Mutating a nanobody against a RimI-like acetylase

The target was a ribosomal protein S18 acetylase RimI-like enzyme from Micrococcales: MTTILRDPVPADADALAQLHVASWRETYSHLVPDGFFTADYLAGRQKMWNHILSHPRAERCIQVADLAGTIVGFASVGRESAVKETTVAAQAQVEAIYVVAAHHGTGIGQALLDATLGDSPAALWVAKDNPRAVAFYRRNGFEFDGTEDIDPATPQLIDARMVR

The starting nanobody was: QVQLQESGGGLVQPGGSLRLSCAASGSTLSRKLVGWYRQVPGKERELVATIDDIGFAYFADSARGRFTISRGNAKNTVYLQMNNLKPEDTAVYYCWSLRVFSPGPPTWGQGTQVTVSS

Modelled complex:
């Protein structure tokens, strides 16, 4: 069986929401309050994914990794529109890359990054206490720039910005 | 702690306009889906409009064509421009935000009253 990268469709919204929350639960449960991932939290993420997939925009590139009809990962990159009167390239932001744990270390994360961002300069936010993600981004030329953000609802989750 | 503060509500005649503001402190809105909900006493909050982190907006049917939503990211603020207001738009309007692609629960403001004189 071969994993295929493809554009998402609106019917993918529920699967993406479930994968997204499952990945956060696996990765960040020790950094958020007990009971953080409620059914209402999942419902909110379903609404978010339905919104995003029903109104696709050129400024947001999303790819899903599909293994025989099952979504096993995704990546999302946002880009500012290029100003047509300037040579400055649009700034890109890696918004998310997630791969289910069973498929870590199989090259799917790299393939997703390559298909969404390519060689473009970009910024991203990553939890400082996520060494696998940090190592992955460093291998791809990203380094911390010293900027941090802490949402008071998850005070132990310190997001830090990386740039290349 | 992230706080959302609404302003710009008040009393207006039917057909009038109001501009609501939602200013954030303690965290930036630039990475968040931001929305406006409204609530009439005794009813559940209903969605009015949202704007995502790259500027795409969604409007409930009751607001479509009459309201617009925009970001002032330099001021960490989201605006709801409400035109051609009707008595049925009378409600408490709440700002709401949710982190896009990062963990975080929704954050709610304390609300601002909009009253369209009937």
């Amino acid at each position: 069986m071969t994993t295929i990268l493809r554009d998402p469709v609106p019917a993918d919204a529920d699967a993406l929401a479930q994968l997204h929350v499952a990945s956060w639960r696996e990765t960040y449960s020790h950094l958020v309050p007990d009971g953080f991932f409620t059914a209402d939290y999942l419902a909110g993420r379903q609404k978010m994914w339905n919104h995003i997939l029903s109104h696709p925009r050129a400024e947001r590139c999303i790819q899903v990794a599909d293994l025989a009809g099952t979504i096993v990962g995704f990546a999302s990159v946002g880009r500012e529109s290029a100003v047509k009167e300037t040579t400055v390239a649009a700034q890109a932001q890696v918004e998310a890359i997630y791969v289910v744990a069973a498929h870590h270390g199989t090259g799917i994360g790299q393939a997703l990054l390559d298909a969404t961002l390519g060689d473009s300069p970009a910024a991203l936010w990553v939890a400082k206490d996520n060494p696998r993600a940090v190592a992955f981004y460093r291998r791809n030329g990203f380094e911390f720039d010293g900027t941090e953000d802490i949402d008071p609802a998850t005070p132990q989750l310190i997001d830090a910005r990386m740039v290349r | 702690q992230v706080q959302l503060q609404e302003s710009g509500g008040g009393l207006v005649q039917p057909g009038g306009s109001l501009r609501l503001s939602c200013a954030a402190s303690g965290s930036t809105l630039s990475r968040k889906l931001v929305g406006w909900y409204r609530q009439v006493p005794g009813k559940e909050r209903e969605l009015v409009a949202t704007i995502d982190d790259i500027g795409f907006a969604y409007f409930a049917d009751s607001a479509r064509g009459r309201f617009t939503i925009s970001r002032g990211n330099a001021k960490n603020t989201v605006y709801l421009q409400m035109n051609n207001l009707k008595p049925e738009d009378t409600a408490v309007y709440y700002c709401w935000s949710l982190r896009v692609f990062s963990p975080g629960p929704p954050t709610w403001g304390q609300g601002t009253q909009v009253t369209v004189s009937s």

The target site included a helical region bearing H20, W24, Y28 and R45, strands bearing R60, E95 and D159, and loops around F36, R57 and D151. The nanobody's CDR1 formed salt bridges with target aspartates, CDR2 lay along target residues 51 to 60, and CDR3 reached among the aromatic side chains. Residues are numbered sequentially along each chain, without an antibody scheme. Nothing was tested at the bench, so all structures and effects on binding are predictions. Each design was made from the best so far, called the template, and compared with it.

The first design carried G104→V in CDR3, where the glycine backbone had hydrogen-bonded to target Y41. Predicted binding was unchanged, and the template stayed. The complex could not be modelled reliably, leaving the fit of the valine in doubt.

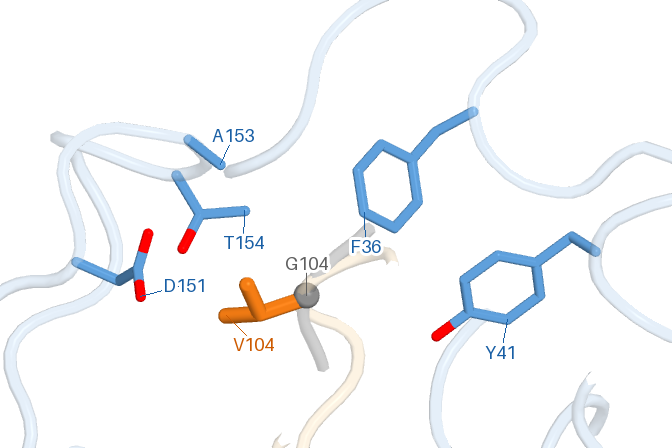
G104→V near target F36, Y41 and D151, with the old side chain gray, the new one orange and target residues blue. In every panel, a dashed line is a polar contact in that particular model; the text goes by what most predictions agree on, which may be fewer bonds.

The next design paired G104→R with D53→T in CDR2. D53 had formed a salt bridge with target R60 while lying near the like charge of target E95. Computed binding held level, and neither mutation was kept. T53 hydrogen-bonded to both of those residues. R104 reached target R45, D151 and D159, but the binder's R99 lost contact with the first two, suggesting that one arginine had merely displaced another.

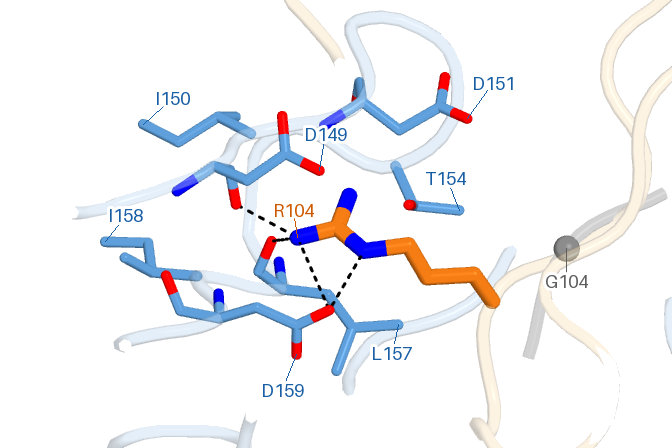
G104→R beside target D149, D151 and D159.

S27→M in CDR1 was combined with S102→D in CDR3. S27 had no lasting partner, and S102 only grazed target W24, Y41 and D159. The pair was predicted to be harmless, but was not adopted. M27 met target P152, and D102 hydrogen-bonded to target W24 and Y98. The loss of backbone hydrogen bonds from binder R99 and G104 may have cancelled these gains.

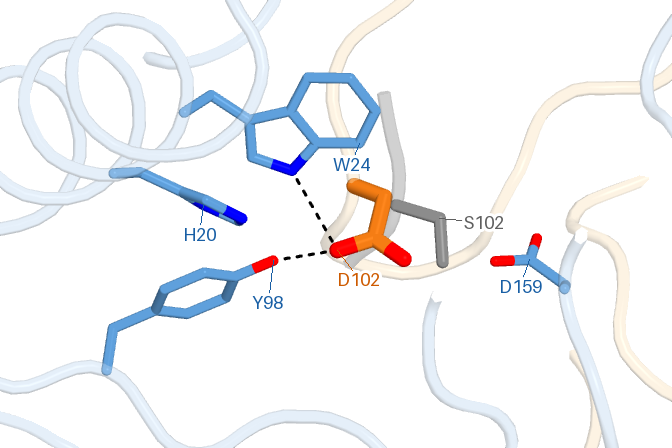
S102→D among target H20, W24, Y98 and D159.

F101→Y and P103→R altered two nonpolar CDR3 residues. F101 had sat against target H20, S76, E95 and A96, and P103 against target W24, Y28, F36 and L157. Predicted binding was weaker, and the design was dropped. No trustworthy structure emerged. Placing a charge in the proline's hydrophobic surroundings could be costly, although the tyrosine may also have contributed.

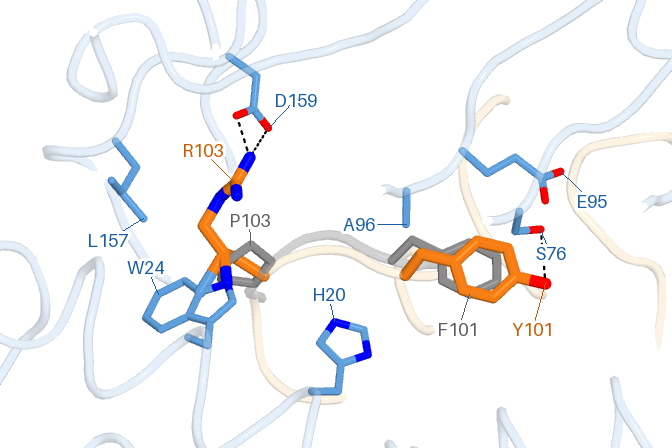
F101→Y and P103→R with target H20, W24, E95 and L157.

Another design joined P103→L to P105→W. P103 had occupied the aromatic patch, while P105 had rested on target F36 and A153. Computed binding barely moved, so the prolines stayed. L103 retained the old contacts and added target F37, and W105 added target Y41. The patch apparently accepted larger hydrophobic groups without rewarding them.

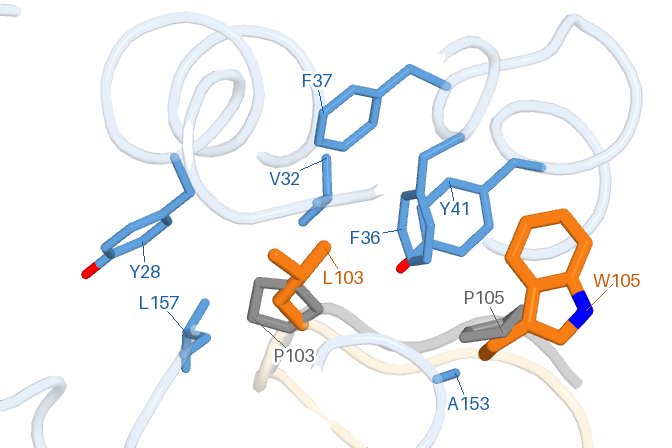
P103→L and P105→W against target Y28, F36, F37 and Y41.

L98→R and P103→A changed the CDR3 leucine that lay against target R45 and the proline in the aromatic patch. Computed binding went down, and both were discarded. The binding geometry was uncertain. Arginine might be repelled by target R45, and alanine would fill less of the patch, but their effects could not be separated.

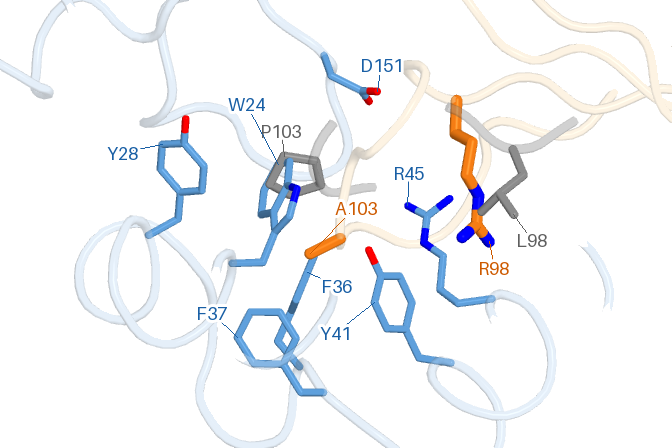
L98→R and P103→A near target W24, Y28, F36 and R45.

G55→V in CDR2 came with F101→L. The glycine had brushed target R57, and the phenylalanine had occupied the pocket by target H20 and A96. This combination was predicted to be harmful and was set aside. With no dependable model, the cause remained open: leucine may have underfilled the pocket, or valine may have strained the CDR2 turn.

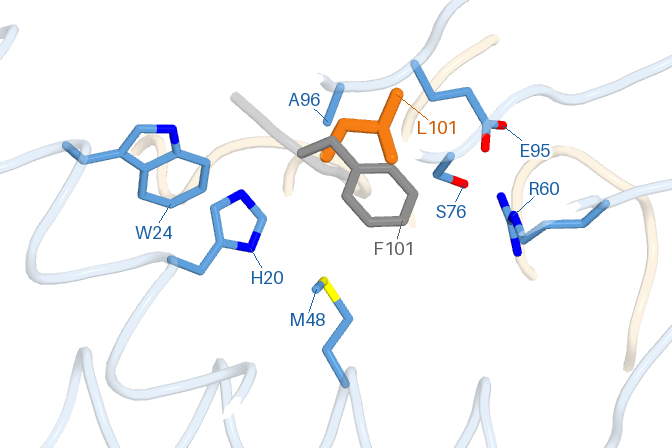
F101→L laid onto the earlier design's pose, with target H20, S76, E95 and A96.

R31→K and F56→H were made together. In CDR1, R31 had lain against target W125 and formed salt bridges with target D149 and D159; in CDR2, F56 had touched target H55 and R57. Predicted binding was about the same, and the template stood. K31 kept target W125 and D149 but lost D159, while H56 only skimmed target E59. The lost contacts therefore seemed dispensable.

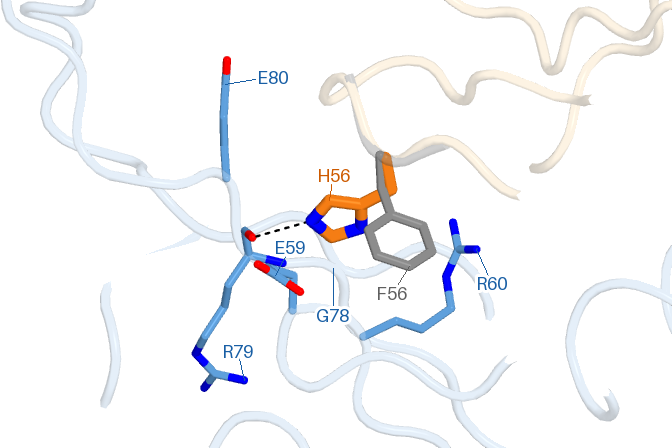
F56→H near target E59, R60 and E80, with the old binder laid onto the new pose.

F56→D and L98→S put polar groups where the binder had leaned on target H55 and R57 and on target R45, respectively. They were predicted to be neutral and were not retained. D56 formed a salt bridge with target R57 but approached the negative target E59, and S98 hydrogen-bonded to target R45. The polar contacts probably just compensated for the lost packing.

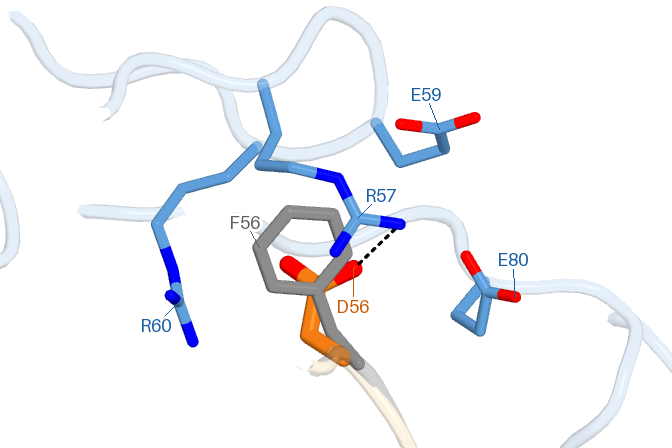
F56→D beside target R57 and E59, with the old binder laid onto the new pose.

D53→E and I54→Q changed neighbors in CDR2. D53 had paired with target R60 close to target E95, and I54 had lain against target E59 and R60. Predicted binding was much stronger, and this design became the template. E53 kept the salt bridge without crowding E95, and Q54 hydrogen-bonded to target R57. Binder D52 switched from target R60 to R57, and binder L98 gained target M48. Longer polar side chains plausibly suited this charged surface. Relief of repulsion was unlikely to be the whole explanation, since the design containing T53 had also removed it.

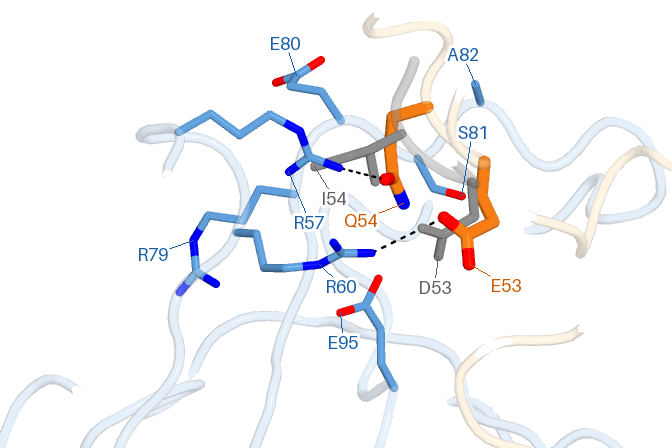
D53→E and I54→Q with target R57, R60, E80 and E95.

On this template, S27→T and L33→Y modified CDR1 residues that had only fleeting contact with target P152 and H51, respectively. Computed binding fell, and neither was carried forward. T27 grazed target D149. Y33 hydrogen-bonded to target H51, but binder T50 lost its bond to that histidine and binder L98 left target R45. The tyrosine may have taken over an existing partner while disturbing its neighbors.

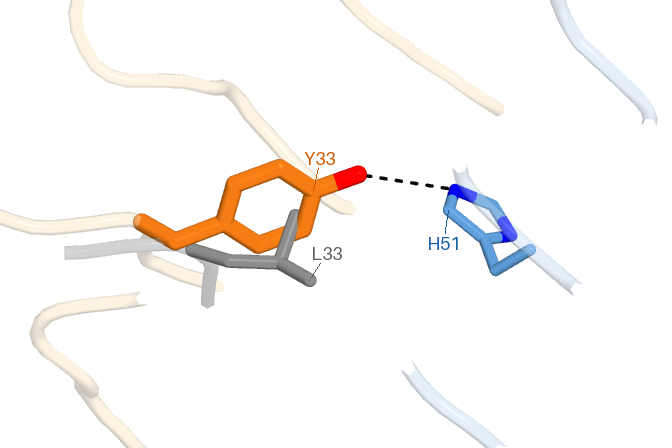
L33→Y beside target H51.

F56→R was paired with P103→Q. F56 now touched target R57 and E59, while P103 sat in the aromatic patch with its backbone bonded to target Y41. Predicted binding was far weaker, and the template was kept. The binder could not be placed with confidence. A polar amide in the patch was a plausible cause, consistent with only leucine having been tolerated there, though R56 might also have been repelled by target R57.

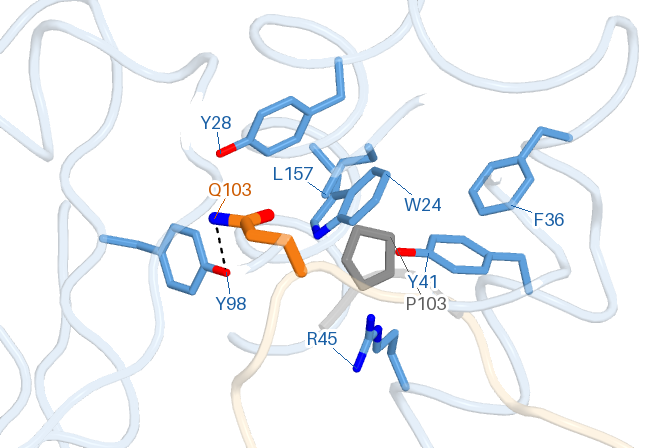
P103→Q among target W24, Y28, F36 and L157.

R99→G and F101→R relocated an arginine within CDR3. R99 had made a backbone hydrogen bond to target R45 and a salt bridge with target D149; F101 had contacted target H20, W49, S76, E95 and A96. Computed binding dropped sharply, and the design was abandoned. G99 kept only the backbone bond. The binder shifted, and R101 turned toward target W125 and D159. Vacating the pocket and losing the R99 salt bridge probably outweighed the new charge pairs.

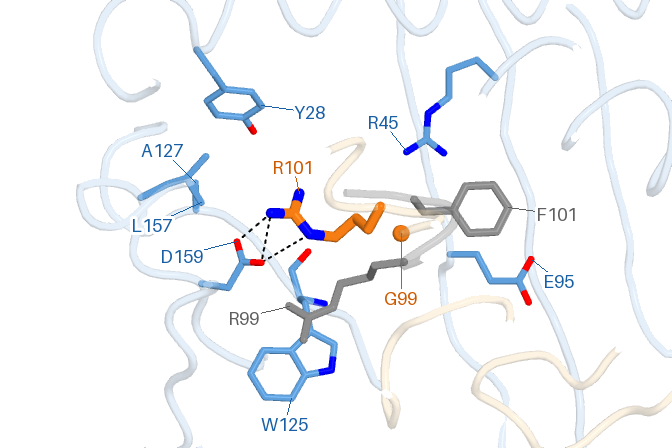
R99→G and F101→R with target R45, E95, W125 and D159.

F101→W was made alone, replacing the ring that lay between target H20, W49, S76, E95 and A96. It was predicted to be helpful and entered the template. W101 preserved those contacts and reached target I52. Binder K32 and D52 regained salt bridges with target D151 and R60, although some hydrogen bonds elsewhere disappeared. The larger indole likely filled the pocket more completely.

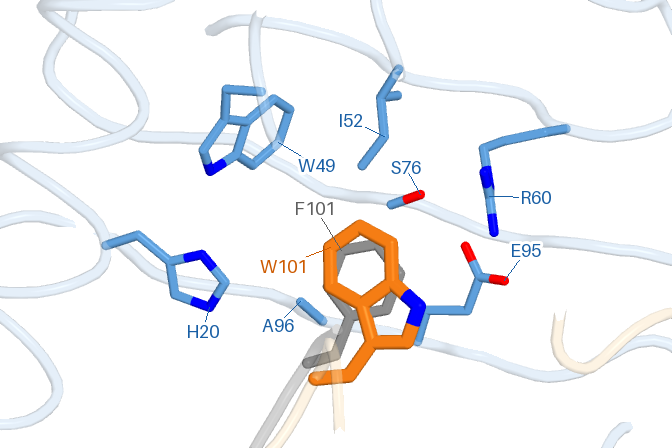
F101→W among target H20, W49, I52 and E95.

F56→P and A57→F moved an aromatic ring one step along CDR2. F56 had contacted target R57, E59, E80 and S81, whereas A57 had no steady partner. Computed binding went up, and both mutations were kept. F57 settled against target H51, I52, H55 and R57. The backbones of P56 and Q54 hydrogen-bonded to target R57, as Q54 withdrew from target R79 and E80. The ring may have found a better seat while proline stiffened the turn, but neither was tested alone.

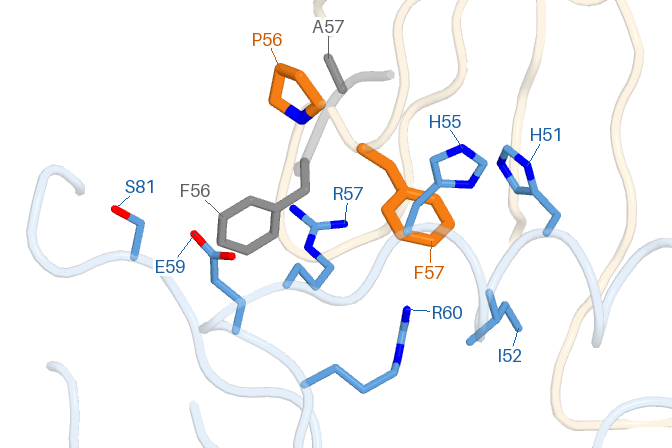
F56→P and A57→F beside target H51, I52, H55 and R57.

That design was the best overall, with a confidently modelled interface and much stronger predicted binding than the start. It carried D53→E, I54→Q, F56→P, A57→F and F101→W.

Its sequence was: QVQLQESGGGLVQPGGSLRLSCAASGSTLSRKLVGWYRQVPGKERELVATIDEQGPFYFADSARGRFTISRGNAKNTVYLQMNNLKPEDTAVYYCWSLRVWSPGPPTWGQGTQVTVSS

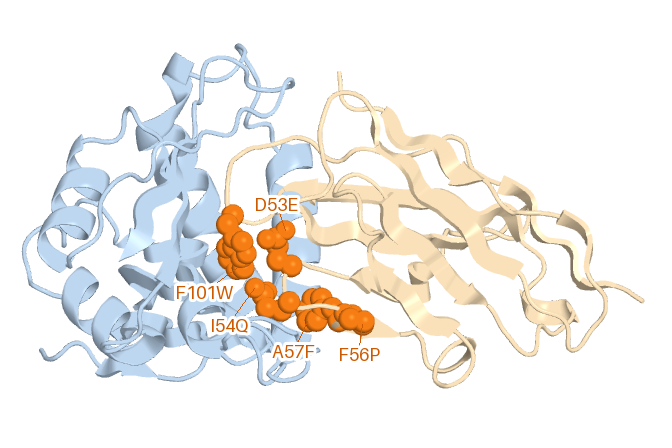
The final complex, with the target pale blue, the binder pale orange and side chains that differ from the start as orange spheres.

For this target, the predictions favor a large aromatic side chain at binder position 101, with tryptophan filling the pocket by target H20, W49 and I52, and proline or leucine at 103 against target W24, Y28 and F36. In CDR2, they favor acidic and polar residues at 52 to 54 facing target R57 and R60, followed by proline at 56 and phenylalanine at 57 beside target H51 and H55. Positive side chains at binder positions 31 and 99 complement target D149 and D159, while the CDR3 backbone bonds to target Y41 and R45. The predictions disfavor polar, charged or very small residues at 103, and tyrosine, leucine or arginine at 101, though each was seen only alongside another mutation. They also give little reason to add a contact that merely takes a partner from another binder residue.